# Editing a minibinder against a DUF218 domain-containing protein

A tryptophan on a β-strand is the landmark of this site on the target, a DUF218 domain-containing protein from Dinophyceae. Beside it runs a helix that presents a phenylalanine and an arginine. Every structure and binding verdict here comes from computation, not from experiment.

Target sequence: MLRSIWKQKLVVGAMSAVLLLGGEEERDRFAVTLAYQEGRETPLMVFASSPAAGAEERLAKLQEAGQLVLSYRAVDTVTNFSTMIPDLQGAGVTHVLLVTSSYHMPRAAAIAEIMLGSSGITFETWTVNCATSRAGKHEPRWKIYRDVLRARIWSITGWDFLWLARMLISCVRCLRL

Starting 77-residue minibinder: QNHYEVYEADGIFLAVTEERKEAIVGEEDGNQKIFNLSDDDFEEVMELVKKFILASEEEKPKVMEEIVDLLEYIASR

Co-folded model of the target and the binder:
């Protein structure tokens, strides 16, 4: 049962994985399809960050194969990356297949350029086009500028302000009495 | 850096990227096929993708079938 450490390092050092930014059922189904790319003996690992309700059932095939990393730590797009990058690096991932909707991809890709890029992880984008109420629209540019600034701060300091973001969410809920 | 646009109808996924002139057809249950296309063939496929985008939701599965048929024809010649 012993494998060469040298051979394992070569395989791990070239590893691609899917990063699924939570969302609709269609995106989850596509992530499963993408993980089982033609010619693979074992599906790609899928890293799913703060997915929508029901995602655990939809991704169960990957979980049964031992190829799912599921996390609920993130509360926004920047923290999707800051919380998942340690897991990606720990698994030896050097290339990410980034999956999200056409509405969110401009912001997600801008953040990925900085946060994955500064972590030594290359990526490519897989934009899932849906017929939704927001068809043909993108997120406001001010959210992109805000989150690019946050990504730059993280790349220099390691700070993602996750604790502060969670505190603000808790305060908003209290005020909704 | 590769950029794929993904489309879906009735459990069939189509992903296309201009950077590599590549189309990928996959089924929900894991079967996939990769098509590497000439510039001319890729443009012909993309005309059908434009038709798919503009089609009603009722007609999208039919247009997807047209795209898959074209890709299979190109691969077979």
């Amino acid at each position: 049962m012993l494998r060469s450490i040298w051979k394992q390092k070569l395989v791990v050092g070239a590893m691609s994985a899917v990063l699924l930014l939570g969302g609709e059922e269609e995106r989850d189904r596509f992530a499963v399809t993408l993980a089982y790319q033609e010619g693979r003996e074992t599906p790609l690992m899928v890293f799913a960050s703060s997915p929508a309700a029901g995602a655990e059932e939809r991704l169960a095939k990957l979980q049964e194969a031992g190829q799912l990393v599921l996390s609920y730590r993130a509360v926004d797009t920047v923290t999707n990356f800051s919380t998942m990058i340690p897991d990606l690096q720990g698994a030896g991932v050097t290339h990410v297949l980034l999956v999200t909707s056409s509405y969110h991809m401009p912001r997600a890709a801008a953040i990925a350029e900085i946060m994955l890029g500064s972590s030594g992880i290359t990526f490519e984008t897989w934009t899932v086009n849906c017929a939704t109420s927001r068809a043909g629209k993108h997120e406001p540019r001010w959210k992109i500028y805000r989150d690019v600034l946050r990504a730059r701060i993280w790349s220099i300091t390691g700070w993602d302000f996750l604790w502060l973001a969670r505190m603000l969410i808790s305060c908003v809920r209290c005020l909704r009495l | 850096q590769n950029h794929y646009e993904v489309y879906e109808a009735d459990g069939i996924f189509l992903a296309v990227t201009e950077e590599r002139k590549e189309a990928i057809v996959g089924e929900e249950d894991g079967n996939q096929k990769i098509f590497n296309l000439s510039d001319d063939d890729f443009e012909e496929v993309m005309e059908l993708v434009k038709k798919f985008i503009l089609a009603s939701e009722e007609e999208k599965p039919k247009v997807m079938e047209e795209i898959v048929d074209l890709l299979e024809y190109i691969a077979s010649r």

In the starting model, the binder's first strand pairs with the target's strand through backbone hydrogen bonds to Thr125, Thr127 and Asn129. Binder residues Tyr4, Val6, Ala15 and Ile24 surround target Trp126, while binder Phe13 rests on the helix. Each candidate is built from and compared with the parent sequence, meaning the best design so far.

## The paired strand and its surroundings

The first candidate changes binder Asn31 to Asp, in a loop, and Ala75 to Glu, in the second helix. What these edits do to predicted binding is weaken it. Neither position makes a lasting target contact before or after. Binder His3 trades its hydrogen bond to target Thr125 for simple packing, but the contacts offer no clear cause.

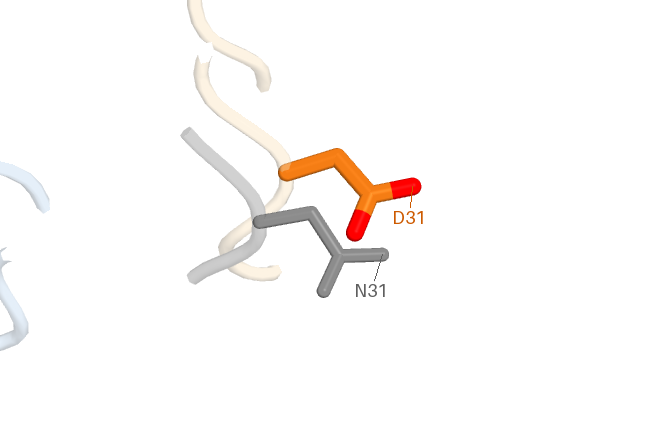
Asn31 to Asp, with the old side chain gray and the new one orange; target residues, blue in close-ups, are too distant to appear here. Each close-up shows one of several predicted models, with close polar atoms joined by dashes; the text goes by what most predictions agree on, which may be fewer bonds.

With Tyr4 to Lys and Ile34 to Glu, the binder's predicted affinity falls sharply. Tyr4 lies against target Trp126 in the parent, while Ile34, on the fourth strand, only grazes target Glu38. The variant cannot be placed reliably on the target. Lost aromatic packing is a plausible cause, though the two edits cannot be separated.

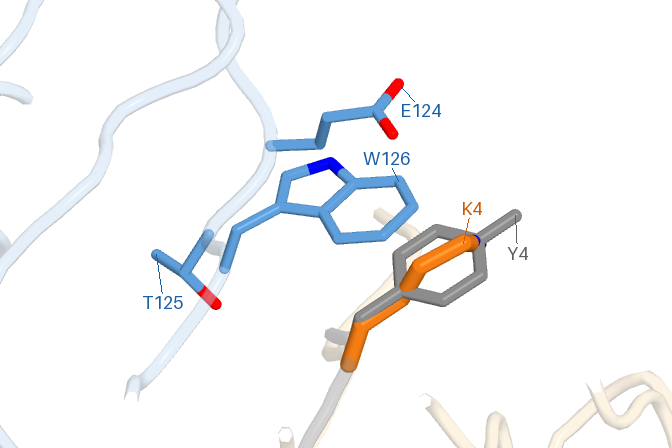
Tyr4 to Lys, beside target Glu124, Thr125 and Trp126.

The outcome of His3 to Leu with Asp29 to Trp is a large loss in modelled engagement. Leucine cannot reproduce the side-chain hydrogen bond from first-strand His3 to target Thr125, and tryptophan adds considerable bulk to a loop position that only brushes target Lys61. No dependable complex emerges to show whether either matters.

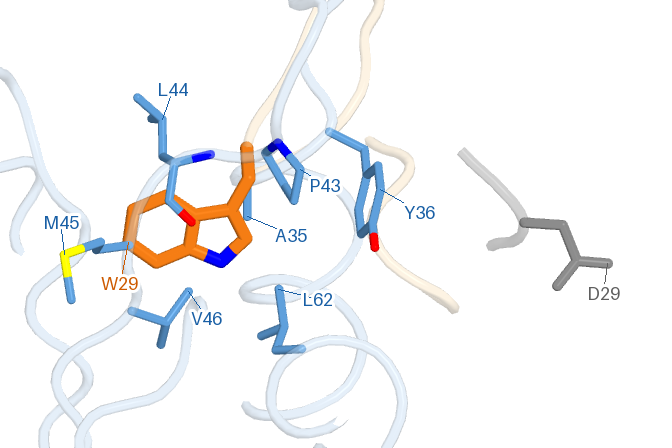
Asp29 to Trp, overlaid on the parent's pose near target Tyr36, Pro43, Met45 and Leu62.

The short version for Ala15 to Asp: likely much worse binding. This second-strand alanine puts its methyl group against target Trp126, and the variant has no trustworthy binding mode. Burying a carboxylate against the ring probably costs hydration without supplying a compensating partner.

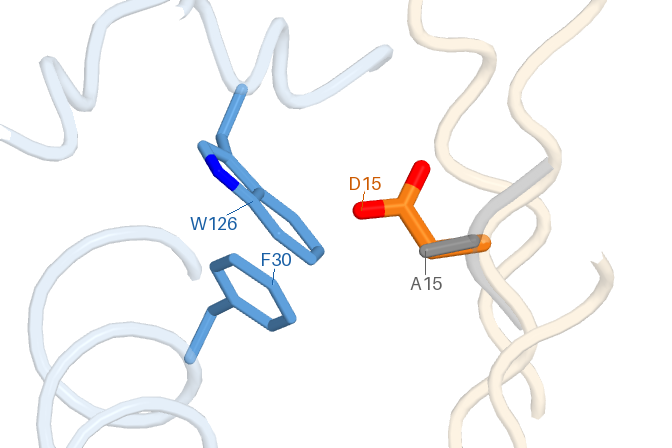
Ala15 to Asp, overlaid on the parent's pose with target Phe30 and Trp126.

Change Tyr4 to Arg and Asn31 to Asp, and the binder's computed hold is looser. Arg4 keeps the backbone bonds and the Trp126 contact, and adds a salt bridge to target Glu124. Asp31 now just reaches target Gly39.

The binder also shifts. Its Gln1 gains a hydrogen bond to target Glu113, but its Asn2 loses packing against Glu124, as do its Phe13 and Glu28 against target Arg29. A new salt bridge does not guarantee a net gain.

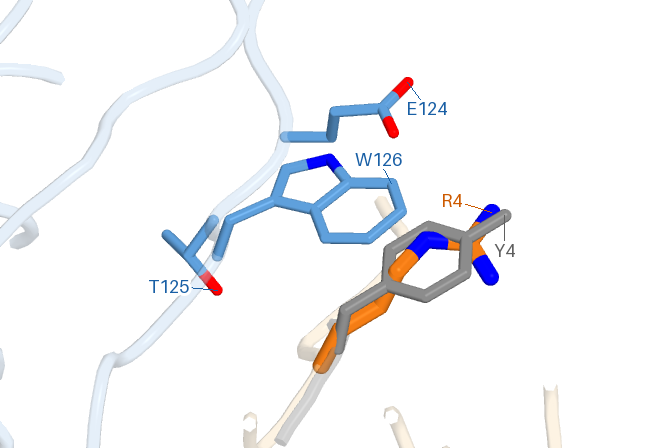
Tyr4 to Arg, beside target Glu124, Thr125 and Trp126.

Binding-wise, the variant with Tyr4 to Leu and Val6 to Thr is predicted to be badly impaired. In the parent, Val6 nestles among target Phe30, Trp126, Thr127 and Val128. Threonine has a similar shape but brings a hydroxyl into this largely nonpolar spot, while leucine removes the ring at position 4. Either could explain the lack of a convincing docked structure.

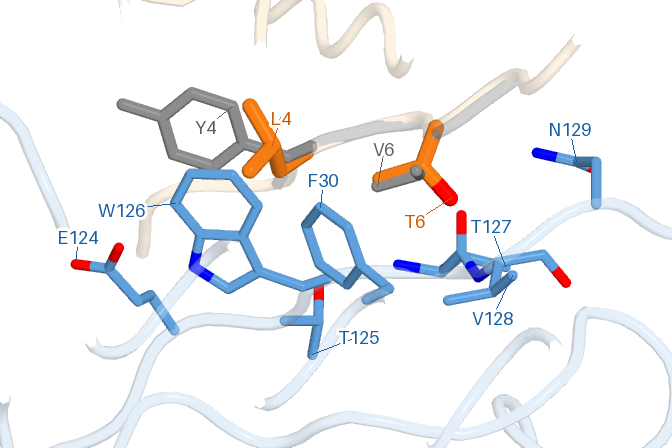
Val6 to Thr and Tyr4 to Leu, overlaid on the parent's pose with target Phe30 and Glu124 through Asn129.

## The N-terminus and the sheet facing Trp126

What Gln1 to His does to predicted binding is leave it about as is. Histidine preserves the packing against target Phe123 and the hydrogen bond to its backbone, and adds both kinds of contact with Glu113. Binder Asn2 meanwhile loses its packing against target Glu124, so the changes may cancel. The edit is not kept.

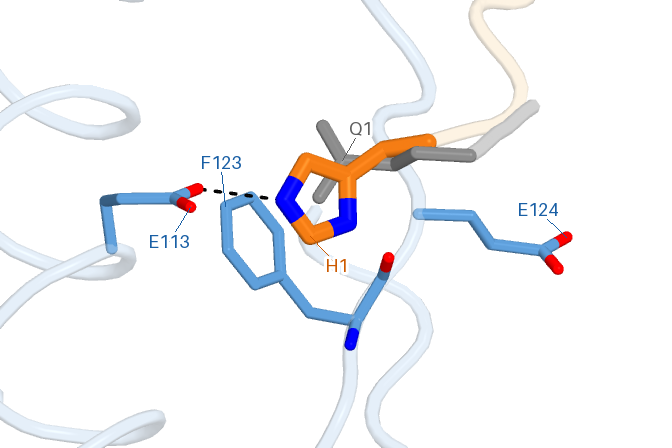
Gln1 to His, with target Glu113, Phe123 and Glu124.

With Tyr4 to Glu and Lys33 to Arg, expected affinity drops steeply. Lys33, on the fourth strand, scarcely meets target Glu38, and arginine conserves its charge. Glu4 is the likelier culprit, replacing the ring against Trp126 with a negative charge near target Glu124. With two edits and no reliable structure, that remains an inference.

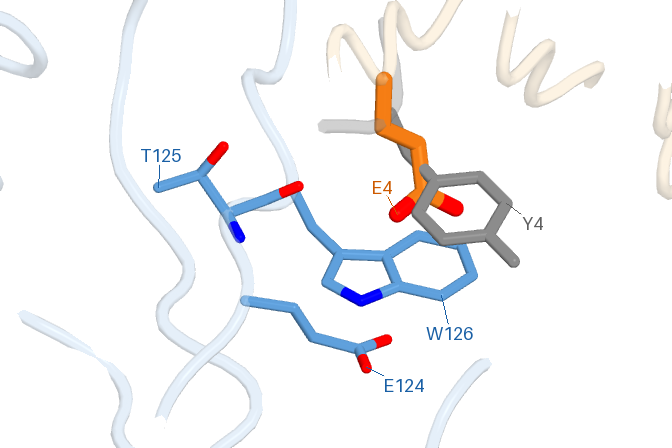
Tyr4 to Glu, overlaid on the parent's pose with target Glu124, Thr125 and Trp126.

The outcome of Val6 to Leu for predicted engagement is a large loss. Leucine touches the same four target residues and retains the backbone pairing, but one additional hydrogen bond to Asn129 disappears. The binder moves, separating its Asn2 from target Glu124 and its Phe13 from target Arg29. Binder Glu8 also leaves the like charge of target Glu26, evidently without compensating. The longer side chain may lever the binder out of place.

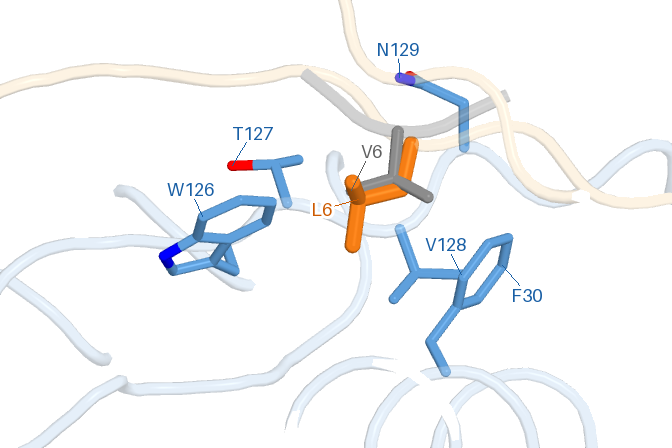
Val6 to Leu, among target Phe30, Trp126, Thr127, Val128 and Asn129.

The short version for Val6 to Glu: likely far worse binding. Valine's fit against target Phe30 and Trp126 gives way to an uncertain placement of the whole binder. Glutamate is both longer and charged, so together with leucine and threonine it suggests a pocket suited to something compact and nonpolar.

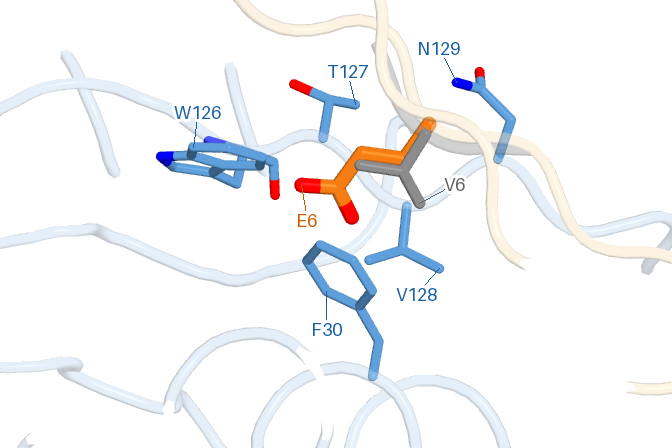
Val6 to Glu, overlaid on the parent's pose with target Phe30, Trp126 and Val128.

Change Phe13 to Met and Ala15 to Glu, and the modelled hold is much looser. Second-strand Phe13 normally covers target Arg29, Phe30 and Thr33, and methionine swaps that flat ring for a flexible chain. Glutamate again puts charge beside Trp126. No credible complex results, echoing Ala15 to Asp, but methionine's share is unknown.

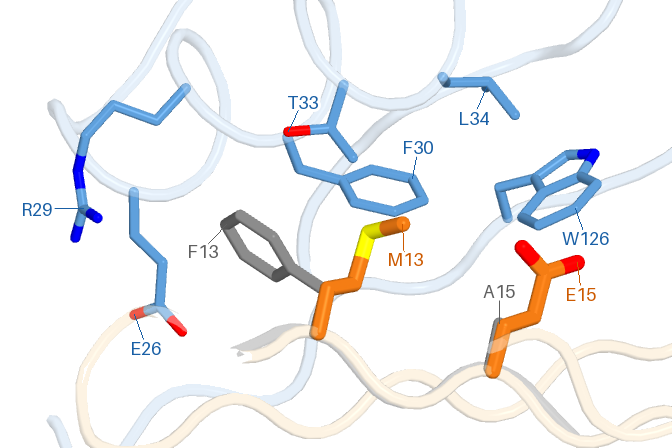
Phe13 to Met and Ala15 to Glu, overlaid on the parent's pose with target Arg29, Phe30, Thr33 and Trp126.

Binding-wise, Tyr4 to Leu alone leaves the design severely impaired in the prediction. Tyrosine's contact with target Trp126 has no well-defined replacement, since the binder cannot be positioned with confidence. Hydrophobicity alone seems insufficient. Among the replacements, only arginine retains a defined pose, perhaps because its flat guanidinium group partly imitates a ring.

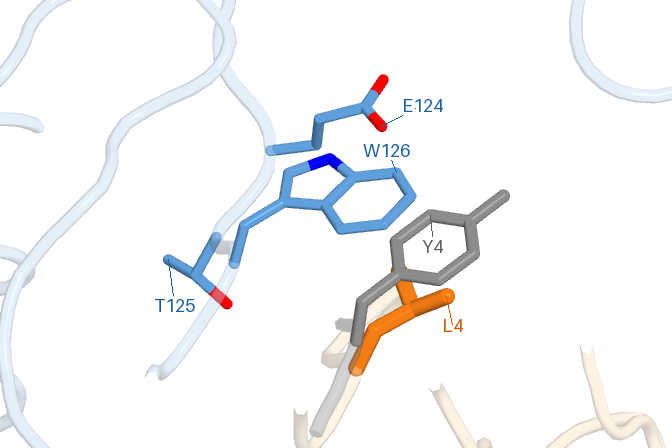
Tyr4 to Leu, overlaid on the parent's pose with target Glu124, Thr125 and Trp126.

## The fourth strand and the loop before it

What Asp29 to Tyr and Gln32 to Leu do to predicted binding is strengthen it. Where Asp29 hardly reaches target Lys61, tyrosine lies against both Lys61 and Val32. Leu32 gives up glutamine's hydrogen bonds to the backbone of target Thr33 and Tyr36 but stays against Gln37. Binder His3 again exchanges its Thr125 hydrogen bond for packing. Added nonpolar contact from the loop may explain the gain, though neither edit is isolated. Both enter the parent sequence.

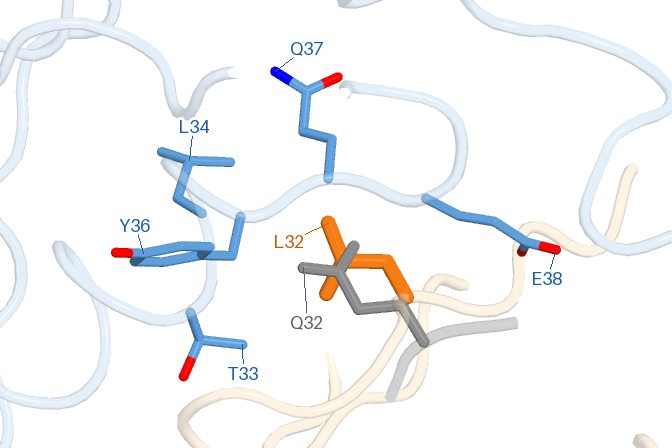
Gln32 to Leu, with target Thr33, Leu34, Tyr36 and Gln37.

With Lys33 to Tyr, computed affinity rises. Lysine has no persistent contact in this parent, whereas tyrosine lies against target Lys7 and Lys9. A ring can cover their hydrocarbon stems, and removing a positive charge nearby may also help. The binder resettles, bringing its Tyr29 against target Arg29, while its Gly30 and Asn31 gain hydrogen bonds to target Gln37 and Glu38, respectively. The edit carries forward.

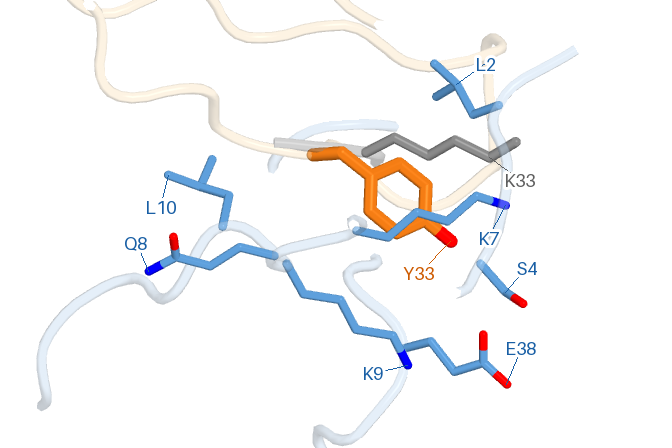
Lys33 to Tyr, with target Lys7, Gln8, Lys9 and Glu38.

The outcome of Ile34 to Pro with Glu44 to Ala is an improvement in predicted engagement. In this parent, Ile34 touches target Gln8 and Leu10 and shares a backbone hydrogen bond with Gln8. Proline loses that bond and sits against Lys9 and Leu10, while binder Tyr33 gains contact with target Trp6. Proline's rigid backbone may hold this segment in a useful shape. Position 44, in the first helix, has no stable target contact either way, but its contribution cannot be excluded. Both edits are kept.

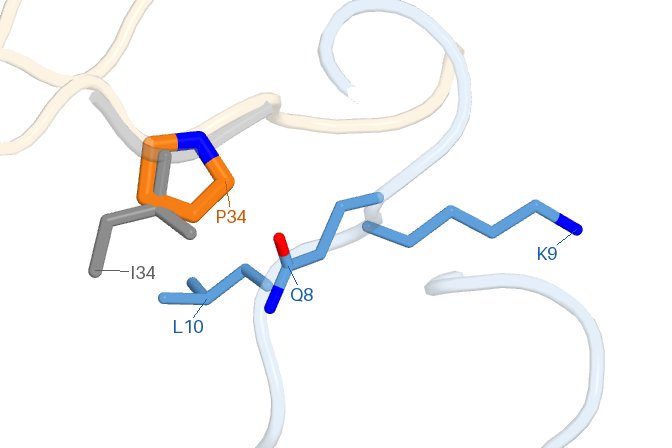
Ile34 to Pro, with target Gln8, Lys9 and Leu10.

## The whole interface

The best design combines Asp29 to Tyr, Gln32 to Leu, Lys33 to Tyr, Ile34 to Pro and Glu44 to Ala. It is predicted to bind far better than the start, with a confidently modelled interface.

Final sequence: QNHYEVYEADGIFLAVTEERKEAIVGEEYGNLYPFNLSDDDFEAVMELVKKFILASEEEKPKVMEEIVDLLEYIASR

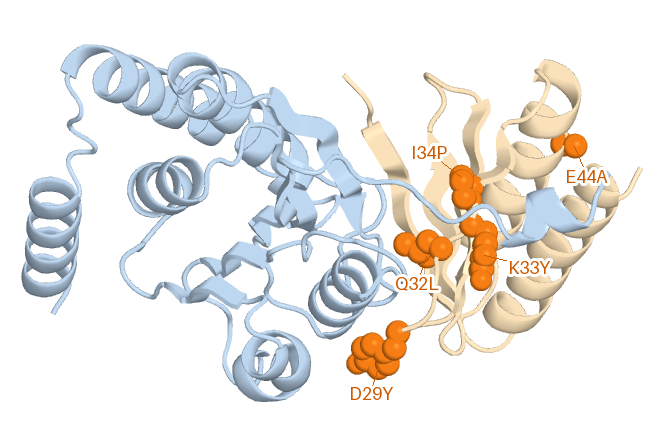
The final complex, with the target pale blue, the binder pale orange and side chains that differ from the start as orange spheres.

The predictions favor a binder that pairs its first strand with target Thr125 through Asn129 and fits closely around Trp126 and Phe30. On the binder, that means an aromatic ring at position 4, a compact nonpolar valine at 6 and a small uncharged residue at 15. Phe13 and Ile24 complete the patch, though neither is tested alone.

They also favor a second patch of aromatic and nonpolar binder residues: Tyr29 against target Val32, Leu32 among target Leu10, Thr33, Leu34 and Gln37, and Tyr33 and Pro34 along target Trp6 through Leu10. They argue against acidic residues beside Trp126, extra length at position 6 and giving up the ring at position 4.